The target is a hemerythrin-like domain-containing protein from Hyphomicrobiales: MNIPLTRLIDGIIATMRADVIPNVTDPYARGQAVGVIDLLNNIAPRVEWAHAPQLRRIEAKRALLDRICDLVPELSPACADLQQPAPAEEPGGLVRRLDAAICDAIALLWPRRHEAHCAEAASLIKVHLHDELTAEMKITRKPLFAEIASGTDGGKNA

The starting design is a 66-residue minibinder: MSSFKELKKFYKKLKKIVDESDDSEEAYISFFAEINKMLKKIDPRNQILFYVIIQIMKRKLLKKFQ

Folding the sequences together gives this model.
Amino acid sequence: MNIPLTRLIDGIIATMRADVIPNVTDPYARGQAVGVIDLLNNIAPRVEWAHAPQLRRIEAKRALLDRICDLVPELSPACADLQQPAPAEEPGGLVRRLDAAICDAIALLWPRRHEAHCAEAASLIKVHLHDELTAEMKITRKPLFAEIASGTDGGKNA
Amino acid sequence: MSSFKELKKFYKKLKKIVDESDDSEEAYISFFAEINKMLKKIDPRNQILFYVIIQIMKRKLLKKFQ
């Protein structure tokens, strides 16, 4: 599952405005914080998640949907309609639509897991989610507060 | 839109899925279903905490089931 990059940027801005800046009394630090918001506002319309990983994600999800539609034919009409990108659609938008189709497939498959072909389709979905999670964690650092160290990360005297 | 209370409930739901599920298929599917549900309604003010929570819990899910 992927959060749109612009949503994260909007979240950073909202957090800075609502929860950080009101609690910064030092004028230099406050000015720096406002500058971060100005910068983020300017780069937000220009950024997207790295393109090649998104294309690989789209390929994997299309292949998954093709395989589960072969196993459970009731899914085929909806899956075919969702594989074409909408006009001017960003790759992240297609990923989210493909994820929505996978969620819809789960809703049909899950009550029918006692059937061998539905069980196989559910297993394929789990493998896909595991593979996607594995790839994501390879490039994702542990959250900082989960690794609270006794020292500072910034220069103590630049 | 989401509130901080809803975000705490979301964290507890993910924690319960990871801590209590023995079936990896059910755990993965339930986990990502909860993320997708919250993604549709998260308030921008809570977006950063939402991101941090799912990164922490994604690591725990992966570790538990390989």

The site is largely helical. The binder's second helix lies against target residues including Ile106, Trp110, Lys126 and Leu129. Its third helix meets the target's N-terminal region, around Ile3, Leu8 and Gly11, and the stretch from Leu133 to Pro143. All structures and binding effects here are computed, not measured. Each variant is built on the baseline, the best design so far, and compared with it.

What does glutamate in place of the binder's Leu39 do? Predicted binding is unchanged. Leucine packs against the target's Ile3, while glutamate trades that contact for a salt bridge with the target's Arg7, keeping the backbone hydrogen bond to the same arginine. The gain and loss may cancel, and the starting design remains the baseline.

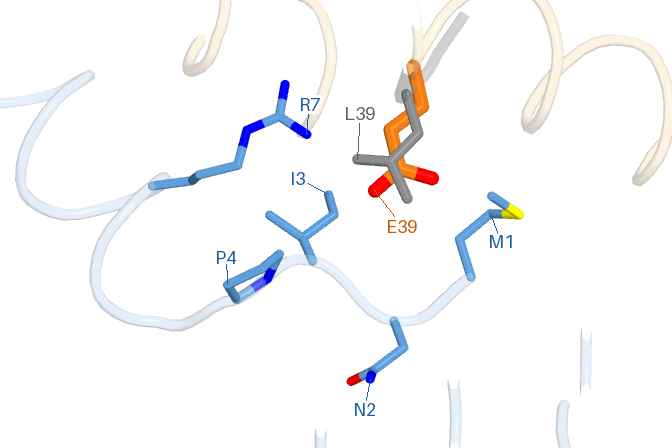
Glutamate in place of Leu39 near Ile3 and Arg7, with the old side chain gray, the new one orange and target residues blue. Each close-up shows one of several predicted models, with close polar atoms joined by dashes; only those that persist from model to model count as bonds in the text.

How does the binder fare with aspartate in place of Glu25 and leucine in place of Ile42? It ranks about the same, so neither mutation is kept. The shorter acid still rests against the target's Ser123 and Lys126, and loop position 42 only grazes the target's Arg7 with either side chain.

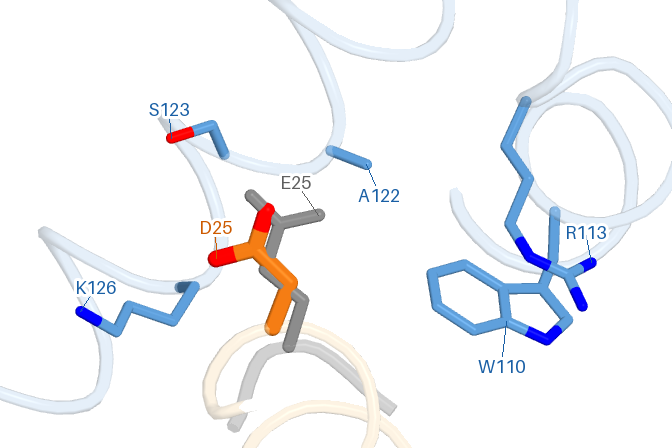
Aspartate in place of Glu25, with the target's Trp110, Ser123 and Lys126.

What about tryptophan in place of Glu25? The variant ranks far lower and is dropped. The large ring leaves the target's Ser123 and spreads over its Trp110, Ala122, Ile125 and Lys126. Since glutamate and aspartate both seem acceptable here, the position probably suits a modest acidic side chain beside the positive lysine better than a bulky, uncharged one.

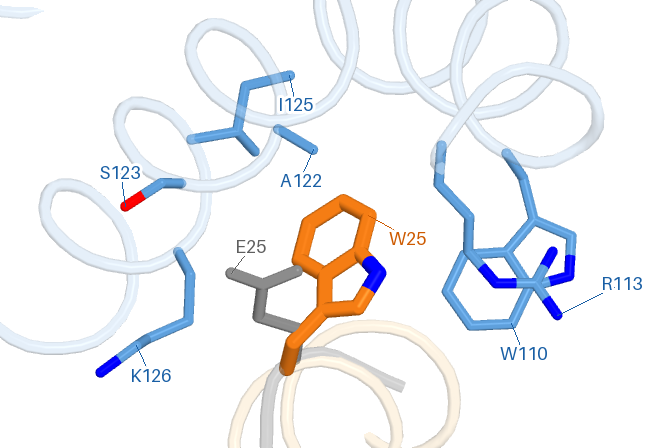
Tryptophan in place of Glu25, with the target's Trp110, Ala122, Ile125 and Lys126.

What if glutamate in place of Leu39 comes with alanine in place of Ile42? The predicted effect is neutral, and the baseline stays. This time the glutamate packs against the target's Ile3 without forming the salt bridge, which suggests that pairing is not dependable. Alanine, like isoleucine, makes only glancing contact with the target's Arg7.

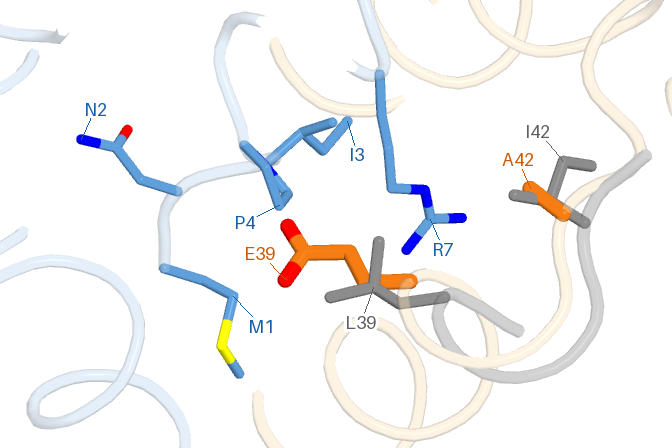
Glutamate in place of Leu39 and alanine in place of Ile42, near the target's Ile3 and Arg7.

Do leucine in place of Asn36 and methionine in place of Tyr51 change the ranking? Not appreciably, so both are left behind. Asparagine only brushes the target's Cys103, whereas leucine packs against its Asp99. Methionine gives up tyrosine's contacts with the target's Ile3 and Leu8 and meets its Met1. Opposing effects could be hidden within the pair.

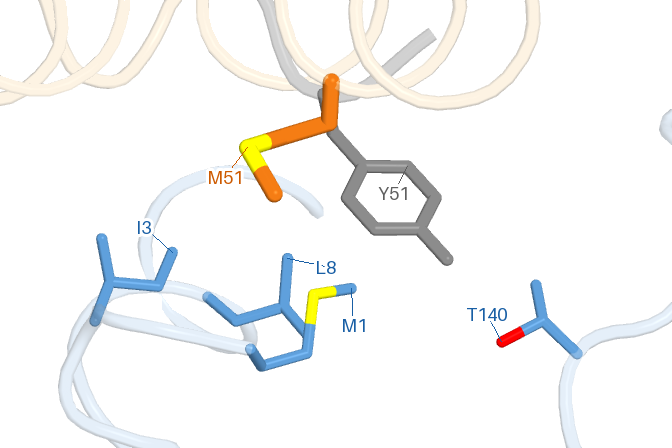
Methionine in place of Tyr51, with the target's Met1, Ile3 and Leu8.

What happens with methionine in place of Phe32? This is predicted to weaken binding, and phenylalanine stays. Methionine keeps the contact with the target's Leu129 and also reaches its Met1, Asp99, Ile102 and Cys103, so lost contacts do not explain the result. A rigid, flat ring may fill this space better than a flexible chain.

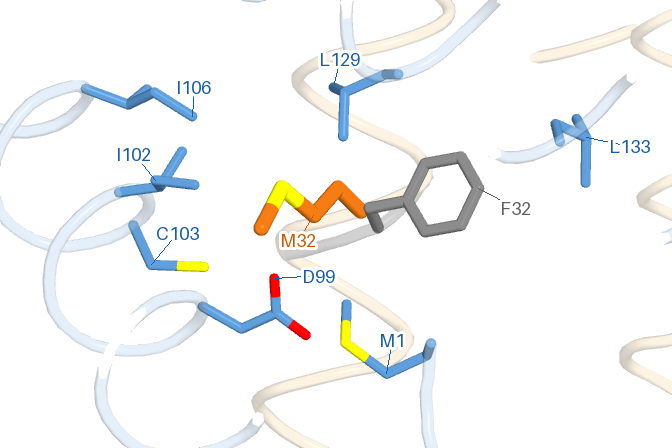
Methionine in place of Phe32, among the target's Asp99, Ile102, Cys103 and Leu129.

How do tryptophan in place of Gln47 and leucine in place of Tyr51 perform together? They underperform in silico and are discarded. Both positions lose touch with the target's Leu8, with tryptophan picking up its Ile3 and leucine its Met1. The binder's Gln55 also loses a hydrogen bond to the target's Glu136. The third helix may sit less comfortably, but neither mutation can be blamed alone.

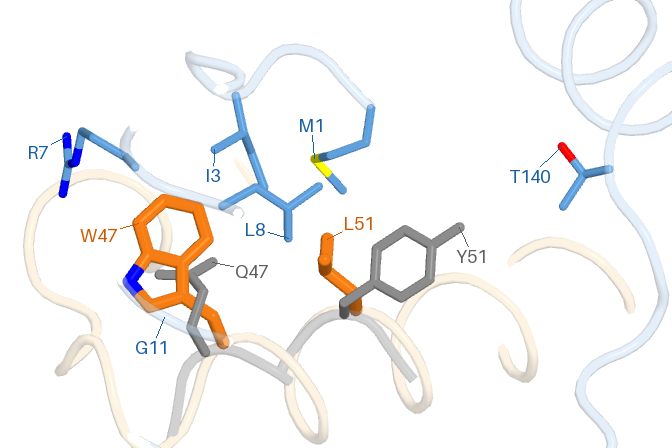
Tryptophan in place of Gln47 and leucine in place of Tyr51, with the target's Met1, Ile3, Arg7, Leu8 and Gly11.

What comes of leucine in place of Ile29? Predicted binding is improved, and this variant becomes the baseline. Isoleucine packs against the target's Ile106 and Trp110. Leucine keeps both and extends to the target's Ala122, Ile125 and Lys126. The two side chains are the same size, but leucine branches farther from the backbone, which plausibly lets it fit this largely hydrophobic patch more fully. It also tends to favor helices.

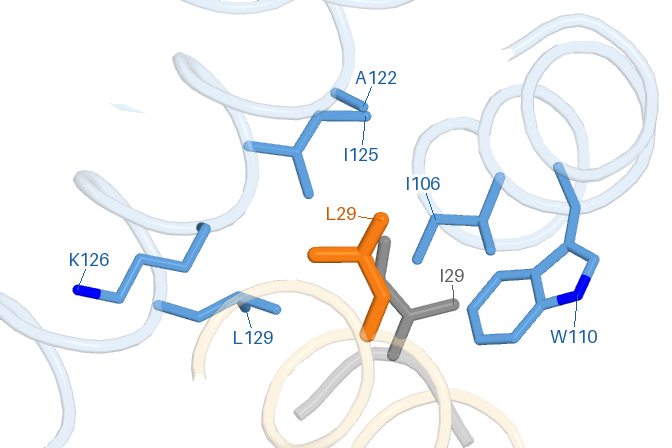
Leucine in place of Ile29, with the target's Ile106, Trp110, Ala122, Ile125 and Lys126.

On this baseline, what does glutamate in place of Leu39 do? It ranks level and is not adopted. Leucine's packing against the target's Ile3 and Arg7 and its backbone hydrogen bond give way to faint contacts. That this costs so little suggests position 39 carries little of the interface.

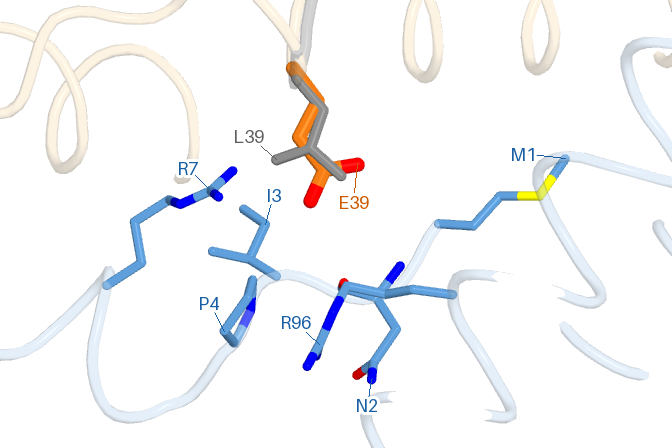
Glutamate in place of Leu39, with the target's Met1, Ile3, Pro4 and Arg7.

Does valine in place of Phe4 make a difference? Predicted binding is essentially unchanged, and the baseline holds. This position is on the binder's first helix, and neither side chain makes steady contact with the target.

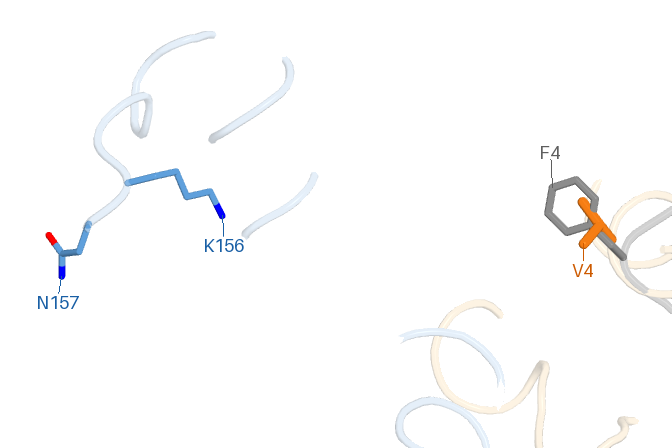
Valine in place of Phe4, with the target's Lys156 and Asn157.

And tryptophan in place of Ser24? The predicted effect is negative, so serine stays. Serine hardly reaches the target's Lys126, while tryptophan packs against both that lysine and the target's His130. Meanwhile the binder's Glu25 loses its packing on the target's Ser123, and its Phe32 loses the target's Met1. The added bulk may nudge the second helix out of position.

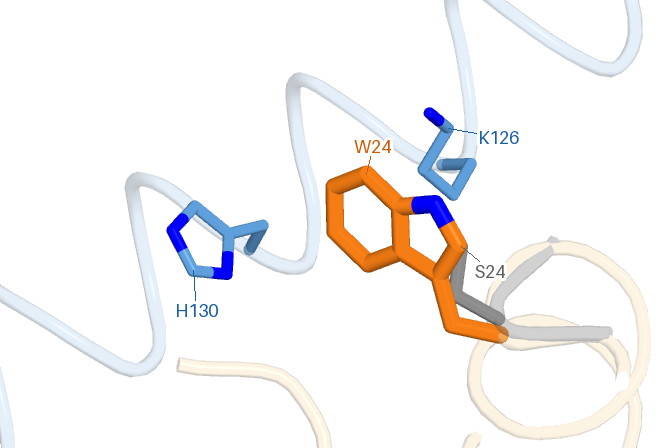
Tryptophan in place of Ser24, with the target's Lys126 and His130.

What is the effect of valine in place of Ala33 with isoleucine in place of Val52? The pair outperforms the baseline in silico, and both are carried forward. The old side chains only skim the target, position 33 at Cys103 and position 52 at Pro143. Now Val33 packs against the target's Ile106 and Ile52 against its Phe145. Each slightly larger hydrophobic side chain seems to close a gap, though the credit cannot be divided between them.

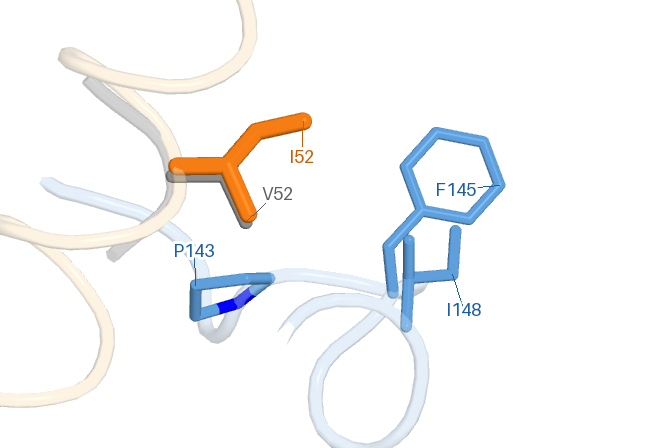
Isoleucine in place of Val52, with the target's Pro143, Phe145 and Ile148.

Where do alanine in place of Leu39 and leucine in place of Gln47 leave the design? It ranks about where it was, and neither is retained. Alanine swaps the target's Ile3 for its Met1 and keeps the backbone hydrogen bond to its Arg7. Glutamine touches only the target's Gly11 in this baseline, and leucine adds its Arg7 and Leu8, but the binder's Tyr51 loses Leu8 in turn.

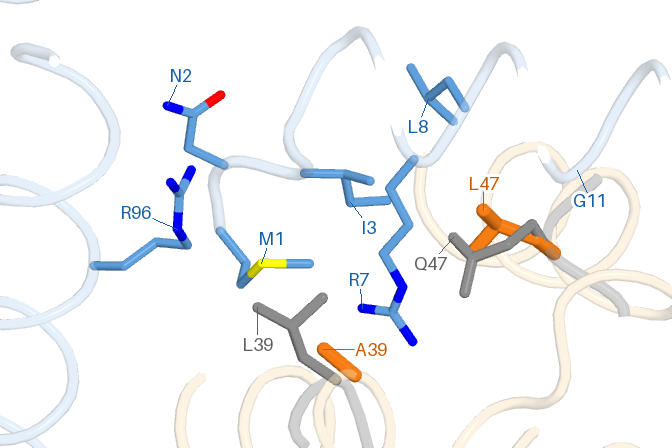
Leucine in place of Gln47 and alanine in place of Leu39, with the target's Met1, Ile3, Arg7, Leu8 and Gly11.

What if tyrosine in place of Phe4 accompanies alanine in place of Leu39? Predicted binding holds steady, as does the baseline. Position 4 still has no lasting target contact. Alanine loses both the packing on the target's Ile3 and the hydrogen bond to its Arg7, another sign that these contacts matter little.

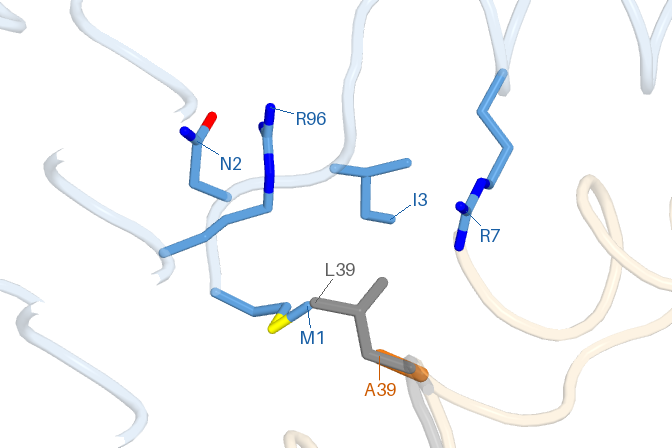
Alanine in place of Leu39, with the target's Ile3 and Arg7.

How does alanine in place of Ser24 compare? The two rank alike, and serine is kept. Each just brushes the target's Lys126. Taken with the tryptophan result, this suggests that small size matters more here than the hydroxyl group.

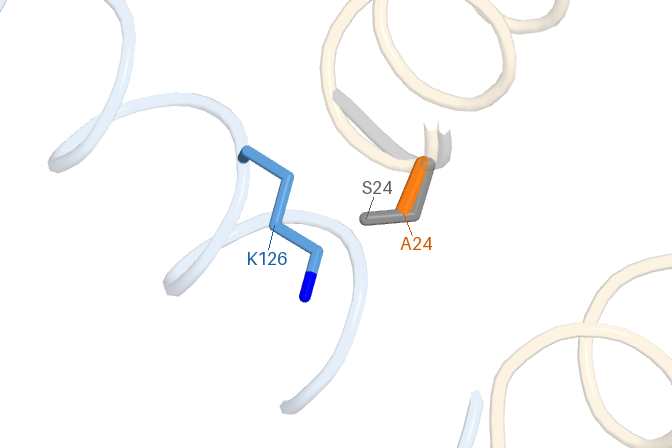
Alanine in place of Ser24, beside the target's Lys126.

What do tyrosine in place of Leu29 and phenylalanine in place of Gln47 bring? Predicted binding is sharply reduced, and both are dropped. Tyrosine hydrogen-bonds to the backbone of the target's Ala122 but loses leucine's contact with its Lys126, and the binder's Glu25 loses a hydrogen bond to the target's Ser123 backbone. Phenylalanine leaves the target's Gly11 for its Ile3, Arg7 and Leu8. Either ring may be too bulky, and the pair cannot tell us which.

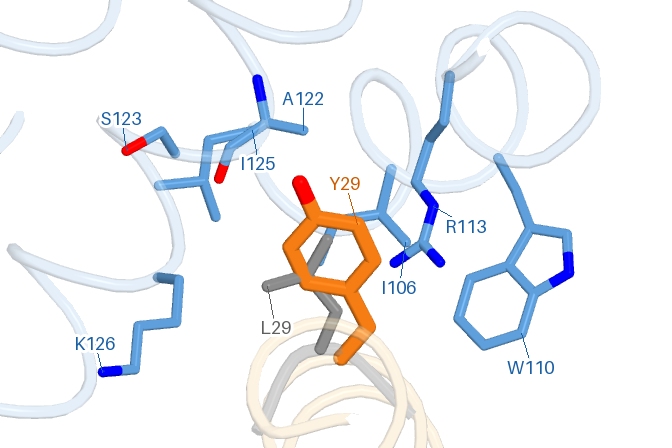
Tyrosine in place of Leu29, with the target's Ile106, Trp110, Ala122, Ile125 and Lys126.

The best design overall has leucine in place of Ile29, valine in place of Ala33 and isoleucine in place of Val52. It ranks higher than the start, and its interface is predicted with confidence: MSSFKELKKFYKKLKKIVDESDDSEEAYLSFFVEINKMLKKIDPRNQILFYIIIQIMKRKLLKKFQ

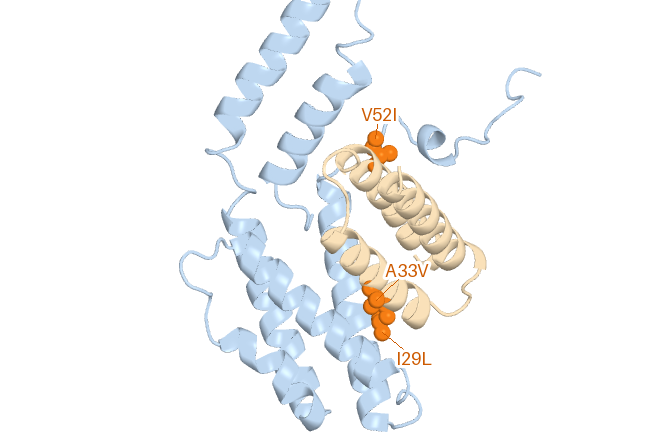
The final complex, with the target pale blue, the binder pale orange and the side chains that differ from the start as orange spheres.

For this target, the predictions favor closely fitted hydrophobic side chains. On the binder's second helix, that means leucine at 29 against the target's Ile106, Trp110 and Ile125, and phenylalanine rather than methionine at 32 against its Ile102 and Leu129. Valine at 33 and isoleucine at 52, reaching the target's Ile106 and Phe145, are favored as a pair. Position 24 is best kept small and position 25 acidic, while 4, 39 and 42 tolerate the substitutions tried.

Other binder residues contribute to the modelled interface but were never varied. Tyr28 lies on the target's Leu129 and His130, Leu61 and Leu62 meet its Leu133, Gln55 and Lys58 pair with its Glu136, and Arg59 hydrogen-bonds to its backbone at Thr140 and Arg141.

The predictions argue against tryptophan at binder positions 24 and 25 and, less certainly, against aromatic rings at 29 and 47, which were only tried alongside other mutations. Extra contacts alone are a poor guide, since several side chains that touch more of the target rank lower.